The target is the colicin D immunity protein domain-containing protein of Enterocloster clostridioformis.

Target sequence: MENQVLQQIADYLNGKITKEEYSIIVQEYMTLCGDDLIKRNISFYQKFMESVPDICLYYVDEPDDSDYKEREFRKNIQLIYRELMNLT

Starting nanobody, numbered sequentially along the chain: QVQLQESGGGLEQPGGSLRLSCATSGVTSGIVAIGWYRQAPGKQRELVATFIYRDQILYADFVEGRFTISRDNAKNTVYLQMNGLRPEDTAVYYCHARRVDDPTRKILEYWGQGTQVTVSS

Folding the sequences together gives this model.
């Protein structure tokens, strides 16, 4: 499951999906969740849950100033991607 | 608009099986997640199984391999095969979808009306 989470981030970073599409994926993980998902791999999913939902909340909305939001979303997702890679 | 219509609920005995269907109609482009939630009396609605992006499937832990989500894209229909039913599975089962609207880039959420599944004790 961790590999699929990482692949979905990579697909966003490689332009295969938009940040809006990726945000839906995150919403499904949030809903599956909380404690059940974290229990599968505490360090990985705790790191994921502490930042990725907030990144989606802050930068995925109406596309006013969408270039800024796109750059910030990408920058923050790229950072968390590296952290998550180190936890697998 | 996306419309979701569930069917296939009913009364079963413990250990029995049911197959739920969710027919989708209307604007189906941009659907990123589609699947099944349930709500038992006095409980919050909870994820059961869903397709997300690239046909990845998520199952709740309580499913324990008993349910299988599948789909027939030609019929715009998603299925939940429920085996090994338990009284705890008694709930209203809802089809649910999330879509990105292409012109507005808004994330939109859709629910069906639900189908009752009852497993006798």
């Amino acid at each position: 499951m961790e590999n699929q989470v990482l692949q979905q981030i990579a697909d966003y970073l490689n332009g295969k999906i938009t940040k809006e599409e990726y945000s839906i994926i995150v919403q499904e993980y949030m809903t599956l969740c909380g404690d059940d998902l974290i229990k599968r791999n505490i360090s990985f999913y705790q790191k994921f849950m502490e930042s990725v939902p907030d990144i989606c909340l802050y930068y995925v909305d109406e596309p006013d100033d969408s270039d800024y939001k796109e750059r910030e979303f990408r920058k923050n997702i790229q950072l968390i991607y590296r952290e998550l890679m180190n936890l697998t | 608009q996306v419309q979701l219509q569930e069917s296939g609920g009913g009364l079963e005995q413990p250990g029995g099986s049911l197959r739920l269907s969710c027919a989708t109609s209307g604007v189906t482009s941009g659907i990123v997640a589609i699947g099944w939630y349930r709500q038992a009396p006095g409980k919050q609605r909870e994820l059961v199984a869903t397709f997300i992006y690239r046909d990845q499937i998520l199952y709740a832990d309580f499913v324990e391999g008993r349910f299988t989500i599948s789909r027939d894209n030609a019929k715009n229909t998603v299925y939940l095969q429920m085996n090994g039913l338990r009284p705890e599975d008694t709930a209203v089962y809802y089809c649910h979808a999330r879509r990105v609207d292409d012109p507005t880039r808004k994330i939109l959420e859709y629910w069906g009306q639900g189908t009752q599944v009852t497993v006798s004790s």

All structures and changes in binding described here come from computation, not from measurement.

Q: The binder's Leu58, in CDR2, rests against the target's Glu28 and Tyr29. What does shortening it with p.Leu58Val do?

A: The variant ranks worse, so the starting design remains the incumbent. Val58 touches target Leu32 instead, the binder shifts, and its Val32 and Ala33 lose their contacts. Valine may be too short to hold the original arrangement.

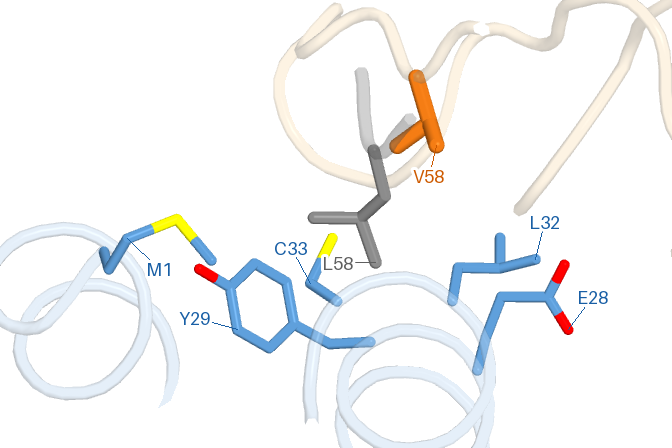
Close-up of p.Leu58Val, with the old side chain in gray, the new one in orange, and target residues including Glu28, Tyr29 and Leu32 in blue. In every panel, a dashed line is a polar contact in that particular model; the text counts only contacts that most of the models share.

Q: Binder Tyr53 touches target Gln8, Ile17 and Ile25 and hydrogen-bonds to Asp11, while binder Gln56 hydrogen-bonds to target Gln4, Gln8 and Tyr29. In CDR3, Pro103 has no lasting contact and Ile107 lies against target Glu20 and Ile24. How does p.Tyr53Asn/p.Gln56Glu/p.Pro103Arg/p.Ile107Arg fare?

A: It is predicted to bind more tightly and becomes the incumbent. Asn53 hydrogen-bonds to target Gln8 and Asp11, Glu56 touches target Gln4, and Arg103 stays free. Arg107 keeps the contact with target Ile24 and adds hydrogen bonds to Ser23 and the backbone of Val60. The new polar contacts may help, but no single mutation can be credited.

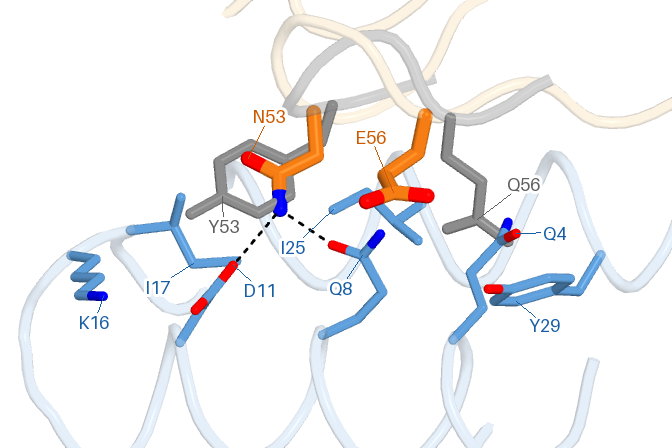
Mutations p.Tyr53Asn/p.Gln56Glu beside target Gln4, Gln8, Asp11, Ile25 and Tyr29.

Q: Binder Ile57, in CDR2, only grazes target Gln4. Does the more polar p.Ile57Thr make a difference?

A: The predicted effect is neutral, and the incumbent stays. Thr57 is just as marginal a neighbor of Gln4, which suggests that this side chain contributes little.

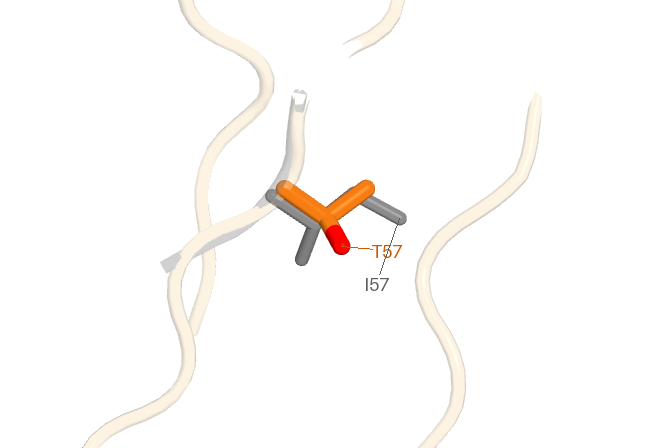
The site of p.Ile57Thr, with no target residue near enough to draw.

Q: Ala33, in CDR1, sits against target Glu28, and binder Arg107 engages target Ser23, Ile24 and Val60. What follows from p.Ala33Lys/p.Arg107Phe?

A: The pair ranks far worse and is dropped. No reliable model of the complex emerges, so the new contacts are unknown. Lysine could be too long for the space alanine fills, and a phenyl ring cannot make arginine's hydrogen bonds. Either might be responsible.

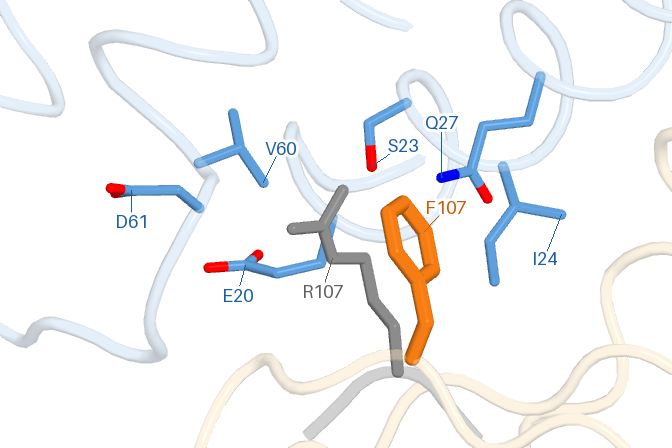
Mutation p.Arg107Phe, overlaid on the incumbent's pose, near target Ser23, Ile24 and Val60.

Q: Binder Tyr59, in CDR2, makes only glancing contact with target Leu32. What is the effect of p.Tyr59Gln?

A: The predicted effect is positive, and Gln59 is carried forward. It too merely brushes Leu32, while binder Arg98 loses its packing against target Gln27. These contacts do not explain the gain.

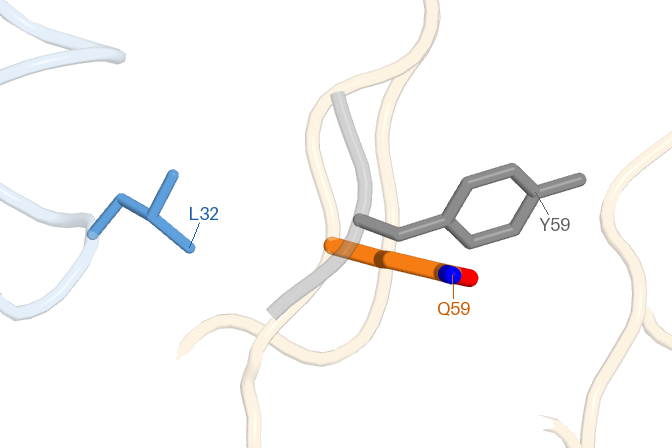
Mutation p.Tyr59Gln next to target Leu32.

Q: In the incumbent, Glu56 touches target Gln4 and hydrogen-bonds to Gln8. What happens when p.Glu56Tyr puts a ring there?

A: The variant is predicted to bind much more weakly, so Glu56 stays. The binder cannot be placed with confidence. A flexible polar side chain probably fits among these target glutamines more easily than a rigid, bulky one.

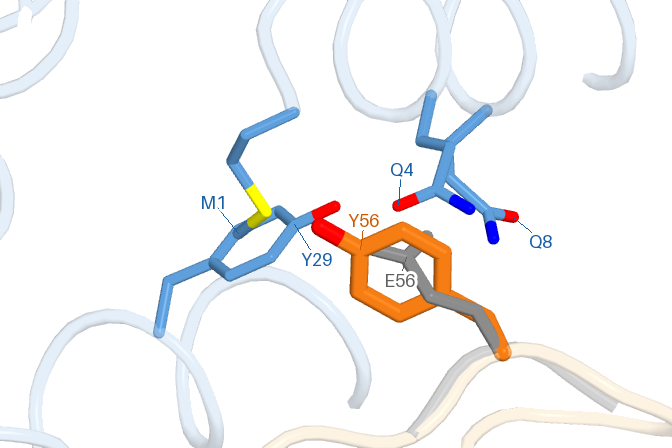
Mutation p.Glu56Tyr, overlaid on the incumbent's pose, with target Met1, Gln4, Gln8 and Tyr29.

Q: Thr104, in CDR3, lies just within reach of target Pro63. How does p.Thr104Phe compare?

A: It ranks far worse and is set aside, with no dependable bound structure. So faint an original contact does not account for this, although a large hydrophobic group might alter the shape of the loop.

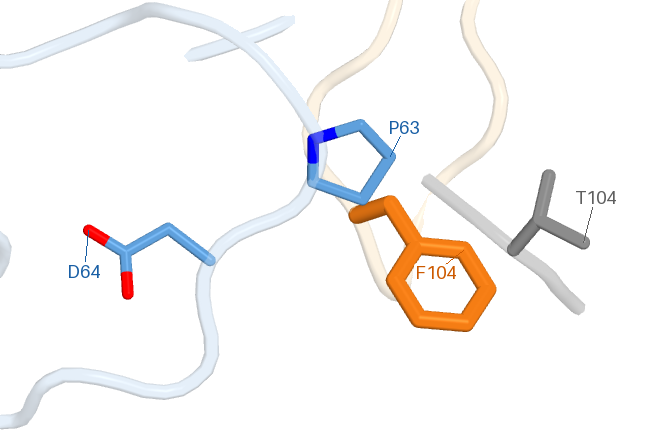
Mutation p.Thr104Phe, overlaid on the incumbent's pose, beside target Pro63 and Asp64.

Q: Binder Val100, also in CDR3, leans on target Glu20 and Glu21. What does p.Val100Glu bring?

A: The predicted effect is strongly negative, and valine is retained. The complex is too uncertain to read contacts from, but charge repulsion is a likely cause, since the mutation would set a carboxylate beside two others.

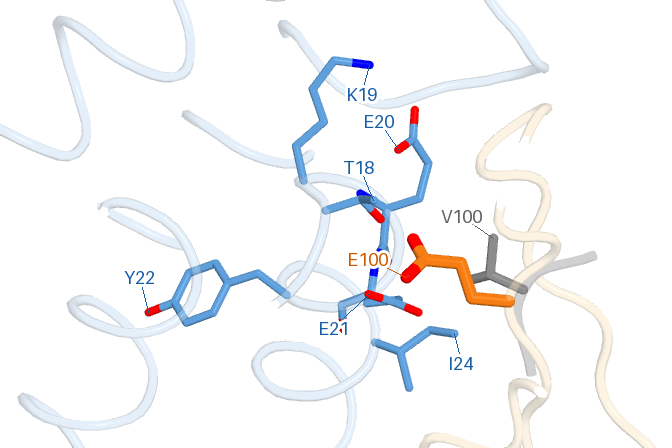
Mutation p.Val100Glu, overlaid on the incumbent's pose, near target Glu20, Glu21 and Ile24.

Q: Binder Leu58 now contacts target Glu28, Tyr29 and Leu32. What if p.Leu58Asn makes it polar while roughly keeping its shape?

A: This step ranks far worse, leaving the incumbent unchanged, and yields no trustworthy placement. An amide is costly to take out of water, and it probably makes a poor partner for the target's tyrosine ring and leucine.

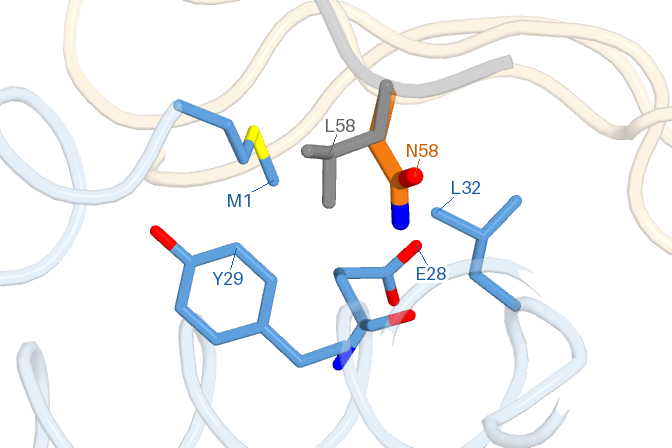
Mutation p.Leu58Asn, overlaid on the incumbent's pose, with target Glu28, Tyr29 and Leu32.

Q: Val32, in CDR1, nestles against target Glu21, Ile24 and Ile25, while Arg105, in CDR3, forms a salt bridge with target Glu20. Where does p.Val32Tyr/p.Arg105Gln lead?

A: The variant is predicted to bind far more weakly and is discarded. Its position on the target is unresolved. Tyrosine may crowd the helix surface, and glutamine gives up the charge pairing, but this step cannot separate the two effects.

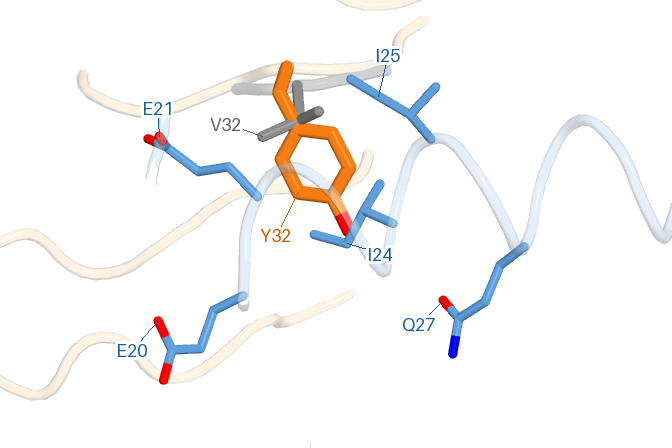
Mutation p.Val32Tyr, overlaid on the incumbent's pose, facing target Glu21, Ile24 and Ile25.

Q: Binder Arg54 forms a salt bridge with target Asp11. Binder Arg98 forms another with target Glu28, hydrogen-bonds to Gln27 and touches Ile24, which binder Arg99 hardly reaches. With Val32 still on the same patch, what comes of p.Val32Glu/p.Arg54Pro/p.Arg98Leu/p.Arg99Tyr?

A: The combination ranks far worse, and none of it is kept. There is no credible complex to inspect. Glu32 could be repelled by target Glu21, and proline could distort CDR2 as well as remove a salt bridge, but the loss cannot be assigned to any one mutation.

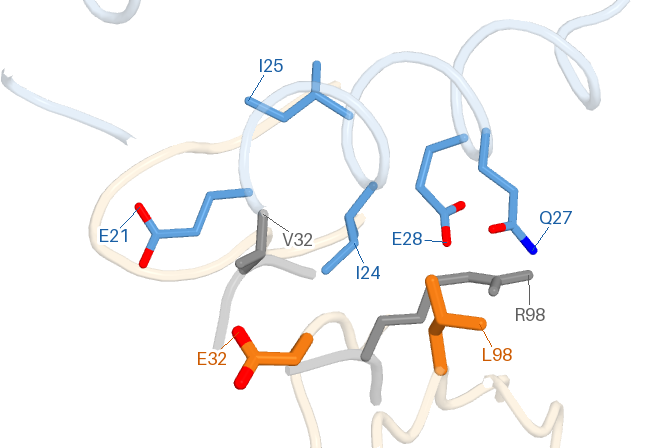
Mutations p.Val32Glu/p.Arg98Leu with target Glu21, Ile24, Ile25, Gln27 and Glu28.

Q: The binder's Val32 touches target Glu21, Ile24 and Ile25, and its Glu56 meets target Gln4 and Gln8. Its Arg54 and Arg105 pair with target Asp11 and Glu20, respectively. How does p.Val32Phe/p.Arg54Asp/p.Glu56Tyr/p.Arg105Lys rank?

A: It ranks far worse, and the incumbent holds. The binder shifts, with Phe32 touching only target Ile24 and Tyr56 reaching target Asp11, Ile17 and Ile25. Neither Asp54 nor Lys105 finds a steady partner. The new contacts apparently fail to make up for those lost, which include both salt bridges.

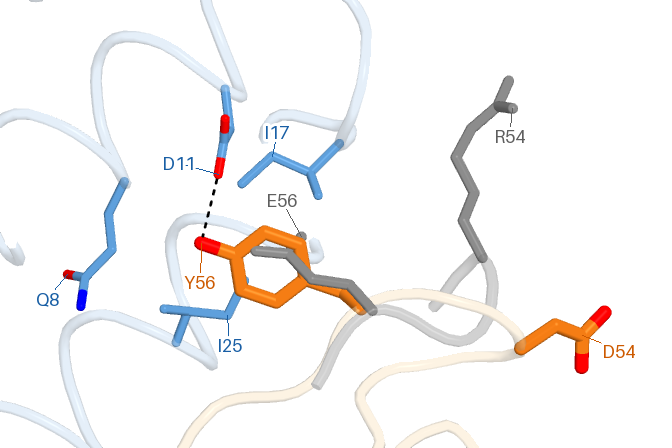
Mutations p.Arg54Asp/p.Glu56Tyr, with the old binder overlaid on the new pose, near target Gln8, Asp11, Ile17 and Ile25.

Q: Arg98, in CDR3, still touches target Ile24, hydrogen-bonds to Gln27 and pairs with Glu28. What does p.Arg98Val do on its own?

A: The variant is predicted to bind more tightly and takes over as the incumbent. Val98 rests on target Glu28, and the binder settles differently: its Arg54 meets the like-charged target Lys16, and its Glu56 packs against target Gln8. Binder Val32, Ala33 and Tyr37 each lose a contact. These exchanges do not clearly explain the gain, though a compact side chain may allow a better overall fit than the salt bridge does.

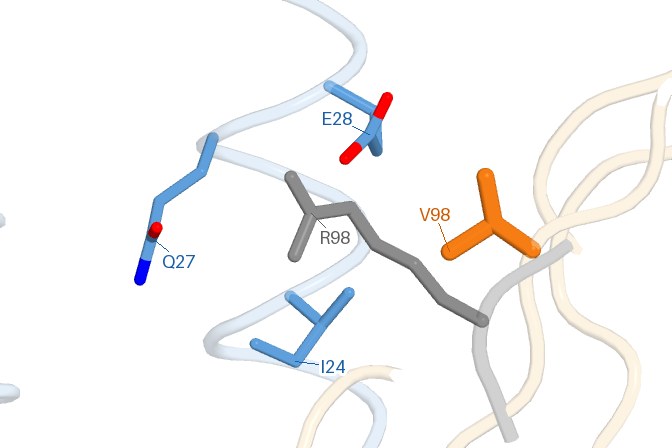
Mutation p.Arg98Val beside target Ile24, Gln27 and Glu28.

Q: Binder Ile52, in CDR2, lies against target Glu28 and Tyr29. What is the result of p.Ile52Thr?

A: The predicted effect is large and negative, so isoleucine stays. No bound arrangement is modelled with confidence. Threonine is smaller and more polar, and probably gives up useful nonpolar packing against the target helix.

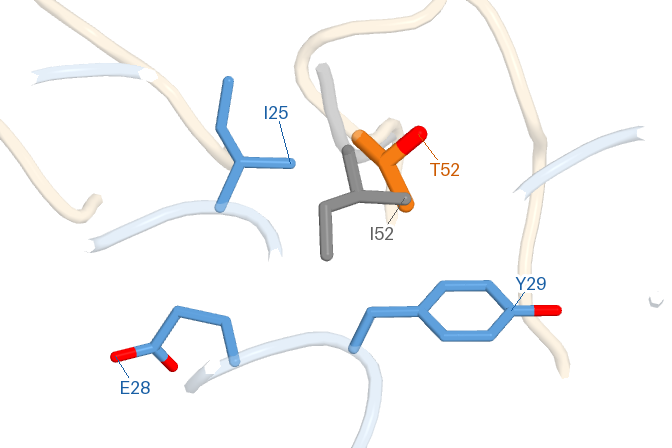
Mutation p.Ile52Thr, overlaid on the incumbent's pose, with target Ile25, Glu28 and Tyr29.

Q: Binder Val98 touches target Glu28, and binder Val100 touches target Glu20, Glu21 and Ile24. How does this acidic surface receive p.Val98His/p.Val100Lys?

A: The pair is predicted to bind much more weakly and is not adopted. Its contacts cannot be established. Although lysine offers a complementary charge, these positions may need compact nonpolar groups more than they need electrostatic attraction. Either mutation could cause the loss.

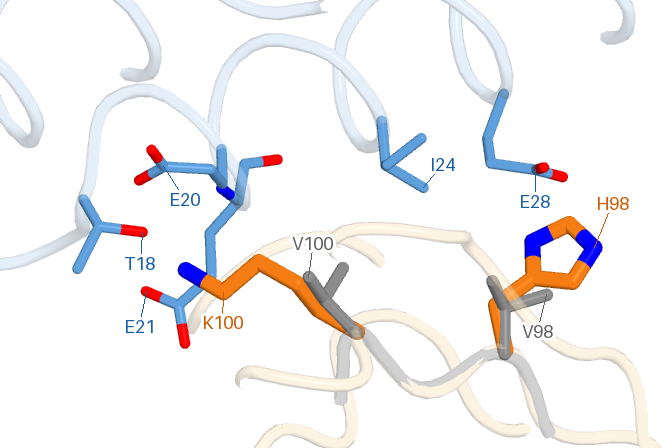
Mutations p.Val98His/p.Val100Lys, overlaid on the incumbent's pose, near target Glu20, Glu21, Ile24 and Glu28.

Q: Binder Asn53 touches target Gln8 and Ile25 and hydrogen-bonds to Asp11, while binder Leu58 sits on target Tyr29, Leu32 and Cys33. What about p.Asn53Asp/p.Leu58Ile?

A: This step ranks better, and both mutations are kept. Ile58 has the same partners as leucine, and binder Ile52 gains contact with target Ile25. Asp53 touches target Gln8, Asp11 and Ile25, but trades the hydrogen bond to Asp11 for a close approach of like charges. Better packing may outweigh that repulsion, though neither mutation is tested alone.

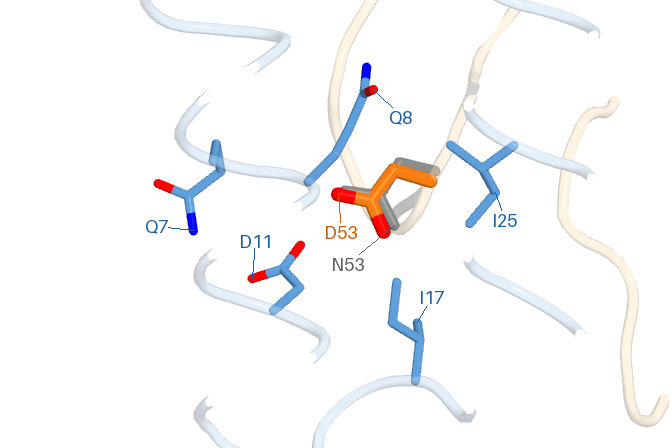
Mutation p.Asn53Asp among target Gln7, Gln8, Asp11, Ile17 and Ile25.

This incumbent is the best design overall. It ranks far better than the start, and its interface is predicted with confidence. Relative to the starting nanobody, it carries p.Tyr53Asp/p.Gln56Glu/p.Leu58Ile/p.Tyr59Gln/p.Arg98Val/p.Pro103Arg/p.Ile107Arg.

Final sequence: QVQLQESGGGLEQPGGSLRLSCATSGVTSGIVAIGWYRQAPGKQRELVATFIDRDEIIQADFVEGRFTISRDNAKNTVYLQMNGLRPEDTAVYYCHAVRVDDRTRKRLEYWGQGTQVTVSS

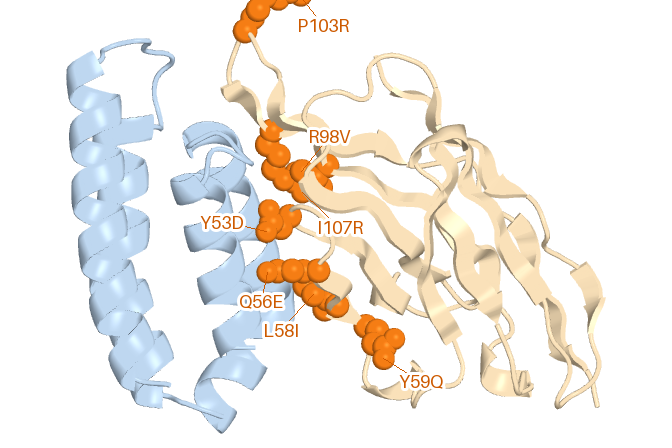
The whole final complex, with the target in pale blue, the binder in pale orange, and side chains that differ from the start as orange spheres.

Against this target, the predictions favor aliphatic side chains laid along the helical surface from Glu20 to Cys33. In CDR2, Ile52 covers target Ile25, Glu28 and Tyr29, and isoleucine or leucine at binder position 58 covers target Tyr29, Leu32 and Cys33. Valines at binder positions 32, 98 and 100 complete the patch, although the evidence for position 32 comes only from combined mutations.

Around that patch, the favored side chains are polar. Binder Arg54, Arg105 and Arg107 form modelled salt bridges with target Asp11, Glu20 and Glu28, respectively, and binder Glu56 hydrogen-bonds to target Gln8. The improved designs carry a small polar residue at position 53, and glutamine is preferred to tyrosine at 59 for reasons the contacts leave open.

The predictions argue against threonine at binder position 52, shorter or polar residues at 58, a bulky aromatic at 56 or 104, and a negative charge at 100. Less certainly, they also discourage large or acidic residues at 32 and giving up the arginines at 54 and 105.